Minibinder design against a phage tail assembly chaperone

The target is a tail assembly chaperone, or possibly one domain of it, from an unclassified Caudoviricetes phage. Its sequence is: MSATETTEVQAQAPEILSREDALAKIFSAKPEHQDTVLFGVAVQLRNPTLEEVLDAQAQEDKKRAAVDMLIRYVFLPNGEKLFGEEHVESLLGLPFGKDLQDIQKAIMKLSGIEVKGDDKSQAEADPA

The starting design is a 68-residue minibinder: SEEEIEELKEMIPELMRIEAELMRRIRESPEGSAERARLLNQLNIVSTFLSVYKAALAEEIEKEEEAS

Here is the predicted structure of the unmutated complex.
């Protein structure tokens, strides 16, 4: 992994930026995301902000934490949050099945959590 | 469904193993380190979903007991 590119011709190598450009790039950073479907609706999963991660660590109520996870991670494809605080009761009423389980597995993958079995194959997600 | 129940039975032990490993790594990591912060985030996610999966399985067990 030497500095194979000693020139500035490729965008893959980390750029050496001015302080001003570095700050602008960091503060405009976009989270990684994954397009998926939830109960037949096209949605996008995104890693949460640092504040959201820190707030999640303070939450001891696991029922609320599970709902908060959906609120924090699920977006419309245009990048707007799909769920908010007003949806907590409705989220608690969602059926726990394949749709929610798939979303939870995707959230774990986005967060760098290795889950044996499900990481190896997606073919098992085809219709029963 | 039968497939969803089987998924729960496979996922719970795996999540428990991951949870235990994360707890061990957190104990061994330097306090205030970037590694510890990342592990704590992963632990929170795993423990939250583990709680959800355990509750779902417990509900299946409760339904079975009431049906008998």
């Amino acid at each position: 992994m030497s500095a194979t590119e000693t020139t500035e011709v490729q965008a893959q190598a980390p750029e050496i930026l001015s302080r001003e450009d570095a700050l602008a790039k960091i503060f405009s950073a976009k989270p990684e995301h994954q397009d998926t479907v939830l109960f037949g609706v096209a949605v996008q999963l995104r890693n949460p902000t640092l504040e959201e991660v820190l707030d999640a660590q303070a939450q001891e109520d696991k029922k609320r934490a599970a709902v908060d996870m959906l609120i924090r991670y699920v977006f419309l494809p245009n990048g707007e949050k799909l769920f908010g605080e007003e949806h907590v009761e409705s989220l608690l009423g969602l059926p726990f099945g394949k749709d929610l389980q798939d979303i939870q597995k995707a959230i774990m993958k986005l967060s760098g959590i290795e889950v044996k079995g499900d990481d190896k194959s997606q073919a098992e997600a085809d219709p029963a | 469904s039968e497939e969803e129940i089987e998924e729960l039975k496979e996922m719970i032990p795996e999540l428990m193993r991951i949870e235990a490993e994360l707890m061990r790594r957190i104990r061994e990591s330097p306090e205030g380190s970037a590694e510890r912060a990342r592990l704590l985030n992963q632990l929170n996610i795993v423990s939250t979903f583990l709680s959800v999966y355990k509750a779902a399985l417990a509900e299946e067990i409760e339904k079975e007991e009431e049906a008998s």

The target site combines nonpolar residues on helices (V53, A65, A66, M69, I107, M108) and loops (F96, I113, V115) with polar ones such as K62, Q104, K105 and K116. The binder meets it with helices 1 and 2. Every statement about binding here rests on a prediction, and the structures, like the outcomes, are computed rather than measured. Each trial mutates the best design so far and is compared with it; mutations carry forward only where stated.

Trial 1 makes E14Y and A56V, and predicted affinity is about unchanged. On helix 1, tyrosine keeps the glutamate's contacts with target V115 and K116 and adds a hydrogen bond to the backbone of target E114. On helix 2, valine rests against target F96 as alanine does. The extra hydrogen bond brings no evident net benefit.

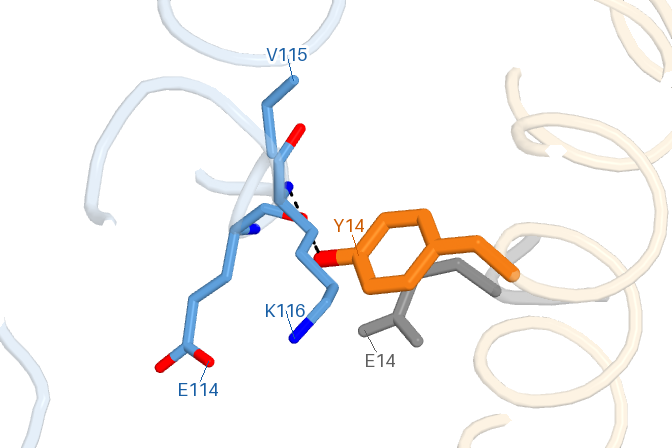
E14Y beside target E114, V115 and K116, with the old side chain gray, the new one orange and target residues blue. In every panel, a dashed line is a polar contact in that particular model; the text goes by what most predictions agree on, which may be fewer bonds.

In trial 2, L40Y and Q42Y are expected to reduce affinity greatly. Beforehand, binder L40 only grazes target Q57, while binder Q42 lies against target I113 and hydrogen-bonds to the backbone of S111 and G112. The mutant cannot be placed reliably. An aromatic ring may fit that loop poorly, but either mutation could be responsible.

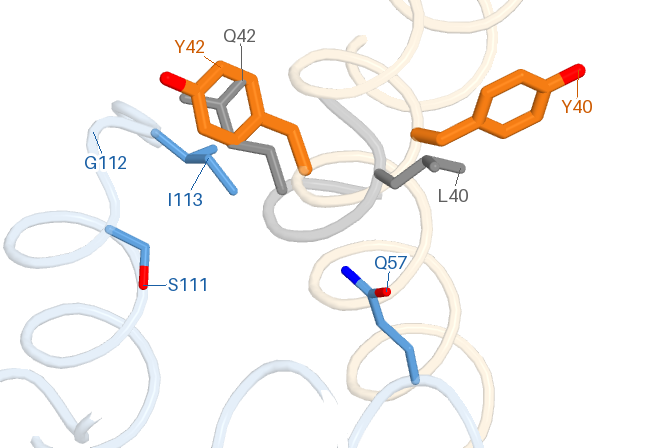
Q42Y and L40Y with target Q57, S111, G112 and I113.

With T48W and Y53Q in trial 3, predicted affinity falls sharply. Binder T48 normally nestles among target A65, A66 and M69, and binder Y53 touches target F96. No dependable arrangement emerges for the mutant. Tryptophan is plausibly too large for the threonine's space, though losing the tyrosine ring may also matter.

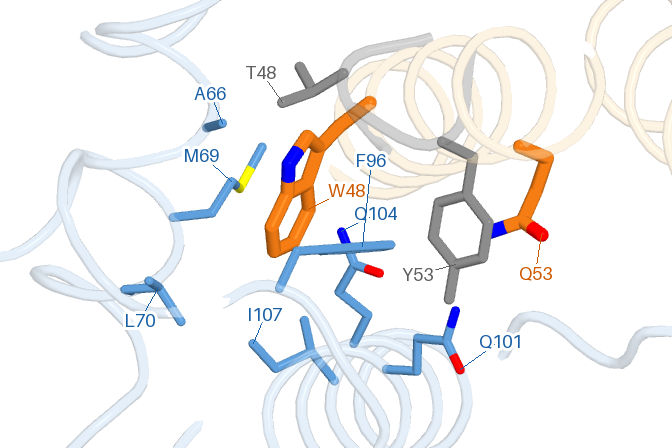
T48W and Y53Q near target A66, M69, F96 and Q104.

Trial 4, E4R with Q42E, is computed to be unfavorable. Binder position 4 only brushes the target with either residue. Glutamate at 42 still touches target I113 but loses the hydrogen bonds to the backbone of S111 and G112. This is a likely cause, since glutamine can donate hydrogen bonds to backbone carbonyls and a charged glutamate cannot.

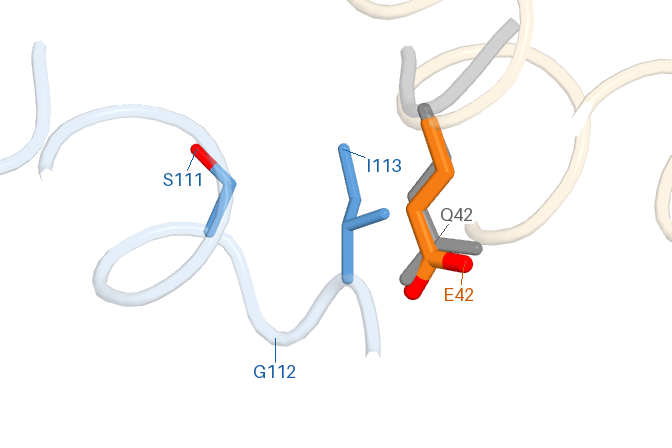
Q42E beside target S111, G112 and I113.

Trial 5 introduces Y53R and A56E, and the design is predicted to bind more weakly. Arginine trades the tyrosine's contact with target F96 for a hydrogen bond to target Q104, while glutamate brings a charge next to the F96 ring. Binder M11 also loses target K105 and V115. Reduced nonpolar contact may explain the decline.

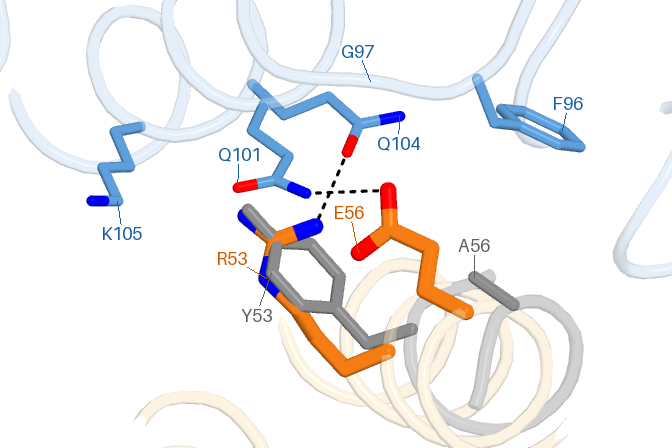
Y53R and A56E with target F96, Q101 and Q104.

I18M and N41H, in trial 6, leave predicted affinity much the same. Methionine takes over the isoleucine's contact with target V115, and histidine takes over the asparagine's with target V53. Binder M11 loses touch with target V115, and binder E14 no longer lies against target K116, with no apparent net cost.

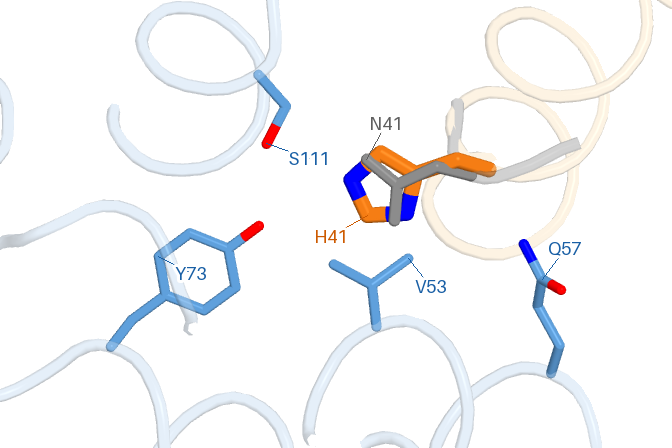
N41H near target V53, Q57, Y73 and S111.

Trial 7 pairs E14P with V52F and is predicted to impair binding severely. Proline gives up the glutamate's contacts with target V115 and K116 and, lacking a backbone amide hydrogen, may distort helix 1. Phenylalanine meets target A66 instead of F96, and binder M11 moves from target K105 and V115 to Q101. Either helix distortion or bulk at 52 could be displacing the binder.

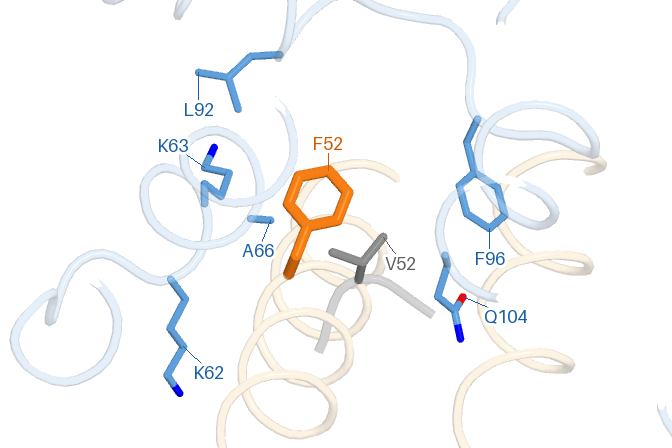
V52F among target K62, A66, F96 and Q104.

Predicted affinity falls steeply with L8R and I45F in trial 8. The original leucine touches target F96, and the isoleucine sits against target M69 and I113. The mutant's position is too uncertain to describe new contacts. One mutation adds charge at a nonpolar contact and the other adds a rigid ring, so both are plausible causes.

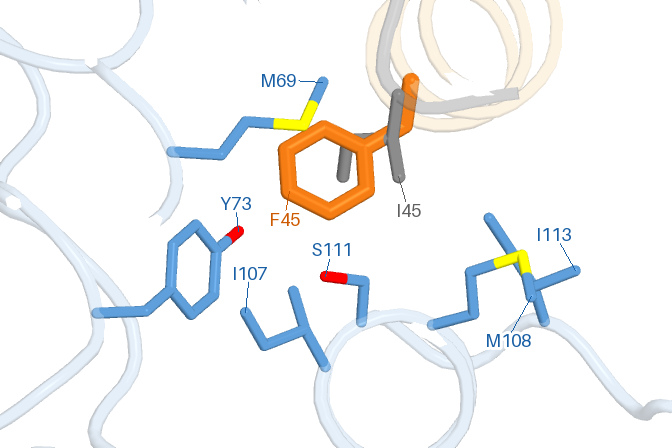
I45F with target M69, Y73, M108 and I113.

Trial 9, E4K with S47E, is computed to be roughly neutral. Binder position 4 goes from skimming target G97 and K98 to having no stable partner, and position 47 stays in marginal contact with target K62. Both seem too peripheral for these charge changes to count.

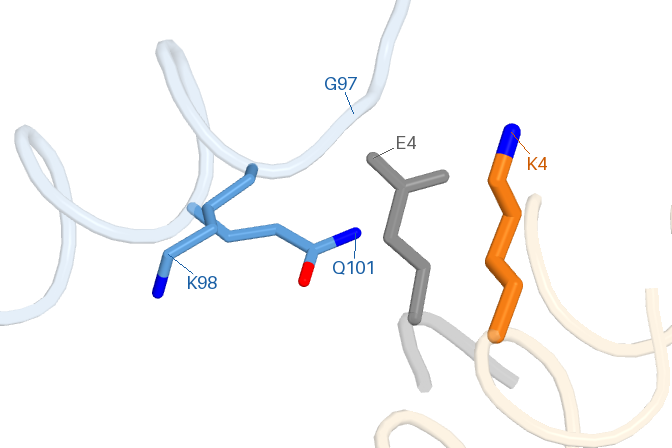
E4K near target G97, K98 and Q101.

In trial 10, M11H and I45W are expected to reduce affinity markedly. Binder M11 ordinarily lies along target K105 and V115, and binder I45 against target M69 and I113; the mutant yields no trustworthy complex. A second setback with an aromatic at 45 suggests limited room there, although neither is tested alone and the more polar histidine may contribute.

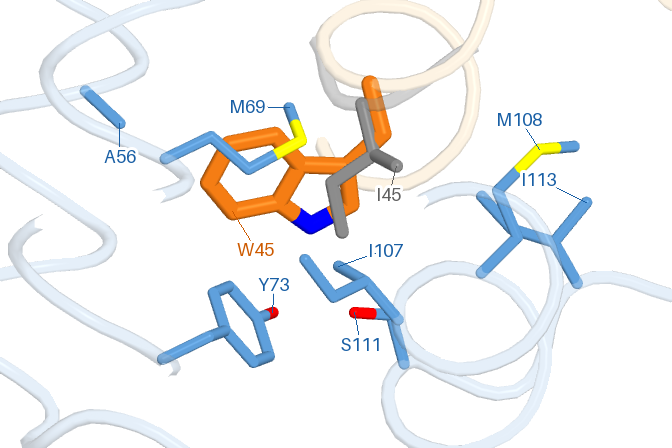
I45W with target M69, Y73, I107 and I113.

Trial 11 combines E10A and N41H, and the design is predicted to bind more tightly. Binder E10 has no stable contact, and its replacement just reaches target K116. Histidine keeps the contact with target V53 and adds a hydrogen bond to target Y73. Because N41H gives neither that bond nor a gain in trial 6, alanine may be contributing, perhaps by stabilizing helix 1. Both mutations carry forward.

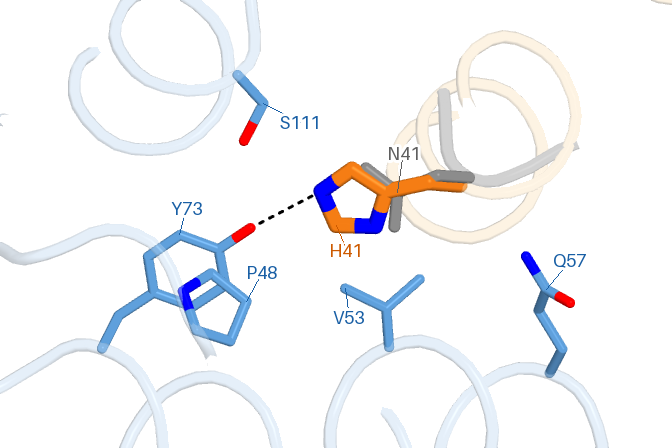
N41H beside target P48, V53 and Y73.

Trial 12 adds N44W and A56Y, which together are computed to be unfavorable. Where asparagine only skirts the surface, tryptophan contacts target A56, A65 and M69 and hydrogen-bonds to the backbone of target A56. Tyrosine at binder position 56 still meets target F96, while binder Y53 shifts from target Q101 to Q104. These richer contacts do not explain the loss.

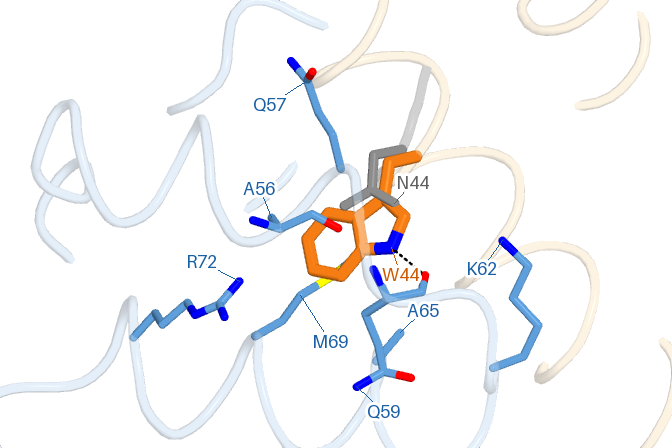
N44W with target A56, Q57, A65 and M69.

F49E and Y53E, in trial 13, are predicted to impair binding. Binder F49 spans target M69, Q104, I107 and M108, whereas glutamate keeps only M69 and Q104. Glutamate at 53 retains target F96 and Q101 and gains a hydrogen bond to the latter. Placing carboxylates against largely nonpolar surface probably costs more than that bond returns.

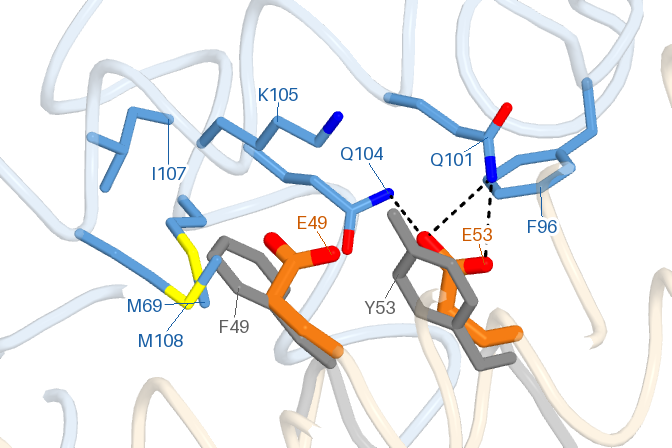
F49E and Y53E with target M69, F96, Q101, I107 and M108.

Trial 14 makes P13K and V52T, and predicted affinity rises. Neither residue at binder position 13 has a lasting target contact, but removing proline may regularize helix 1. Threonine, similar in shape to valine, keeps the contact with target F96 and adds a hydrogen bond to target Q104. Binder E14 also regains its hydrogen bond to the backbone of target K116. Either mutation could account for the gain, and both join the best design so far.

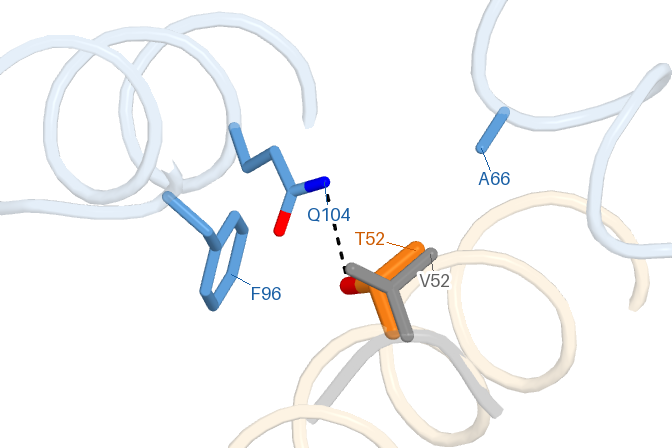
V52T beside target A66, F96 and Q104.

In trial 15, L8Y and R38Q are expected to have little effect on affinity. Binder L8 by now only brushes target Q101, whereas tyrosine reaches target F96. Glutamine at 38 hydrogen-bonds to the backbone of target S111, where arginine has no regular partner. These added contacts apparently offer little, and neither mutation is kept.

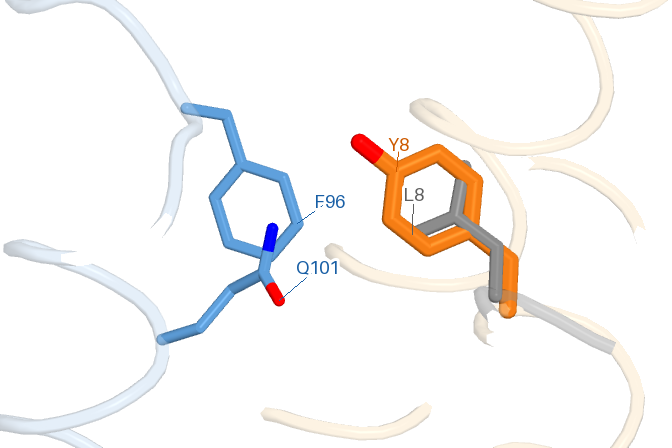
L8Y near target F96 and Q101.

With Q42K and F49M, the trial 16 design is predicted to bind far more weakly. Lysine keeps the contact with target I113 and the backbone hydrogen bond to G112 but loses the one to S111. Methionine retains target Q104 and M108 but misses M69 and I107. A flexible chain seems a poor substitute for the broad ring, though the altered loop bonding may share the blame.

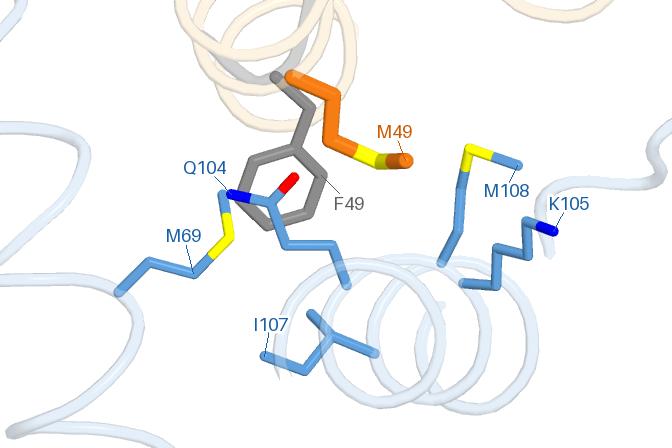
F49M among target M69, Q104, I107 and M108.

Predicted affinity holds about level with T52S and A56K in trial 17. Both positions still touch target F96, but serine lacks the threonine's hydrogen bond to target Q104, and binder R17 comes near the similarly charged target K116. The bond to Q104 therefore looks dispensable, which hints that P13K matters in trial 14.

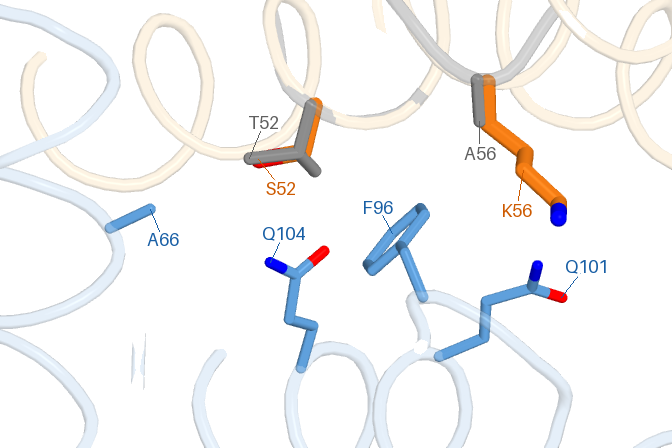
T52S and A56K with target A66, F96, Q101 and Q104.

Trial 18, E14W with T52Y, is computed to be strongly unfavorable. Tryptophan abandons target K116 for K105 and M108. Tyrosine keeps target F96 and reaches A66 but loses the hydrogen bond to Q104. Elsewhere, binder M11, I18 and H41 lose contacts with target V115, I113 and Y73, respectively. As in trial 7, a ring at 52 may shift the binder, but again position 14 changes too.

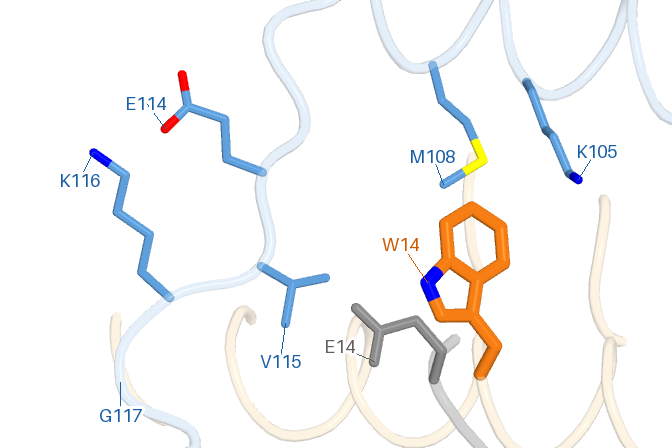
E14W near target K105, M108, V115 and K116.

Trial 19 makes I12T and H41A, with no clear change in predicted affinity. Binder position 12 has no persistent target contact either way. Alanine at 41 only grazes target V53 and Q57 and cannot form the histidine's hydrogen bond to target Y73. That bond thus appears inessential, strengthening the case for E10A in trial 11.

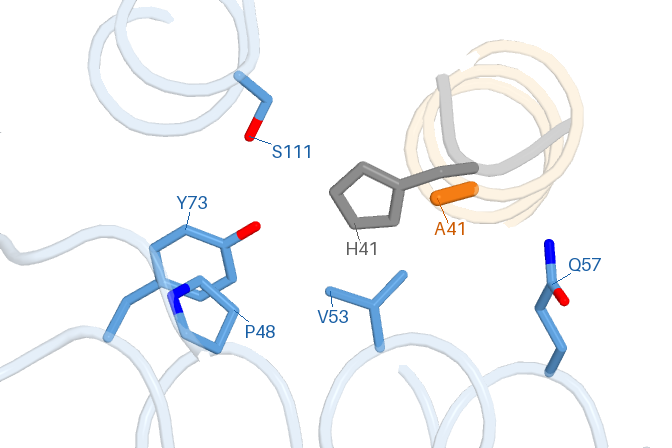
H41A beside target V53, Q57 and Y73.

The best design overall comes from trial 14, carries E10A, P13K, N41H and V52T, and is predicted to bind far more tightly than the start, with a confidently modelled interface. Its sequence is: SEEEIEELKAMIKELMRIEAELMRRIRESPEGSAERARLLHQLNIVSTFLSTYKAALAEEIEKEEEAS

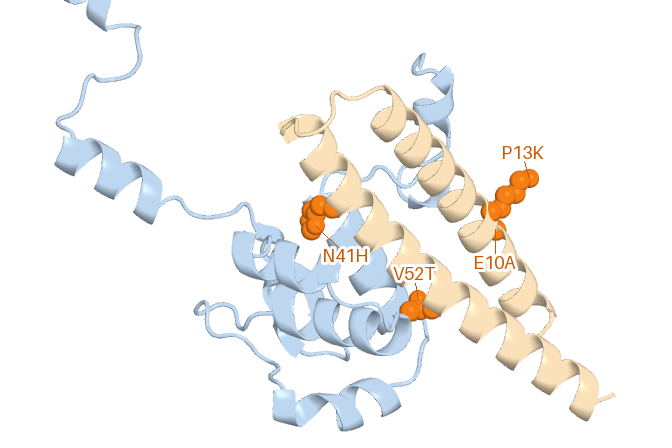
The final complex, with the target pale blue, the binder pale orange and side chains that differ from the start as orange spheres.

The predictions favor a binder whose helix 2 fits closely against the nonpolar surface around target M69, I107, M108 and I113. That means phenylalanine at binder position 49, a branched aliphatic residue at 45 and a compact one at 48, with glutamine at 42 to bond to the backbone of target S111 and G112. Near target F96, they favor a small residue such as threonine or serine at binder position 52 and tyrosine at 53. On helix 1, binder M11, L15 and I18 supply nonpolar contact with target K105, M108, I113 and V115, while binder E14, or tyrosine in its place, holds the backbone of target K116. Helix-friendly residues at binder positions 10 and 13 may help, and positions 4 and 41 appear tolerant.

Since all mutations are tested in pairs, these preferences are inferences. The predictions argue against aromatic rings at binder positions 45, 48 and 52, charge at 42, 49 and 53, and proline within helix 1, and they give no reason to add contacts at the expense of the existing fit.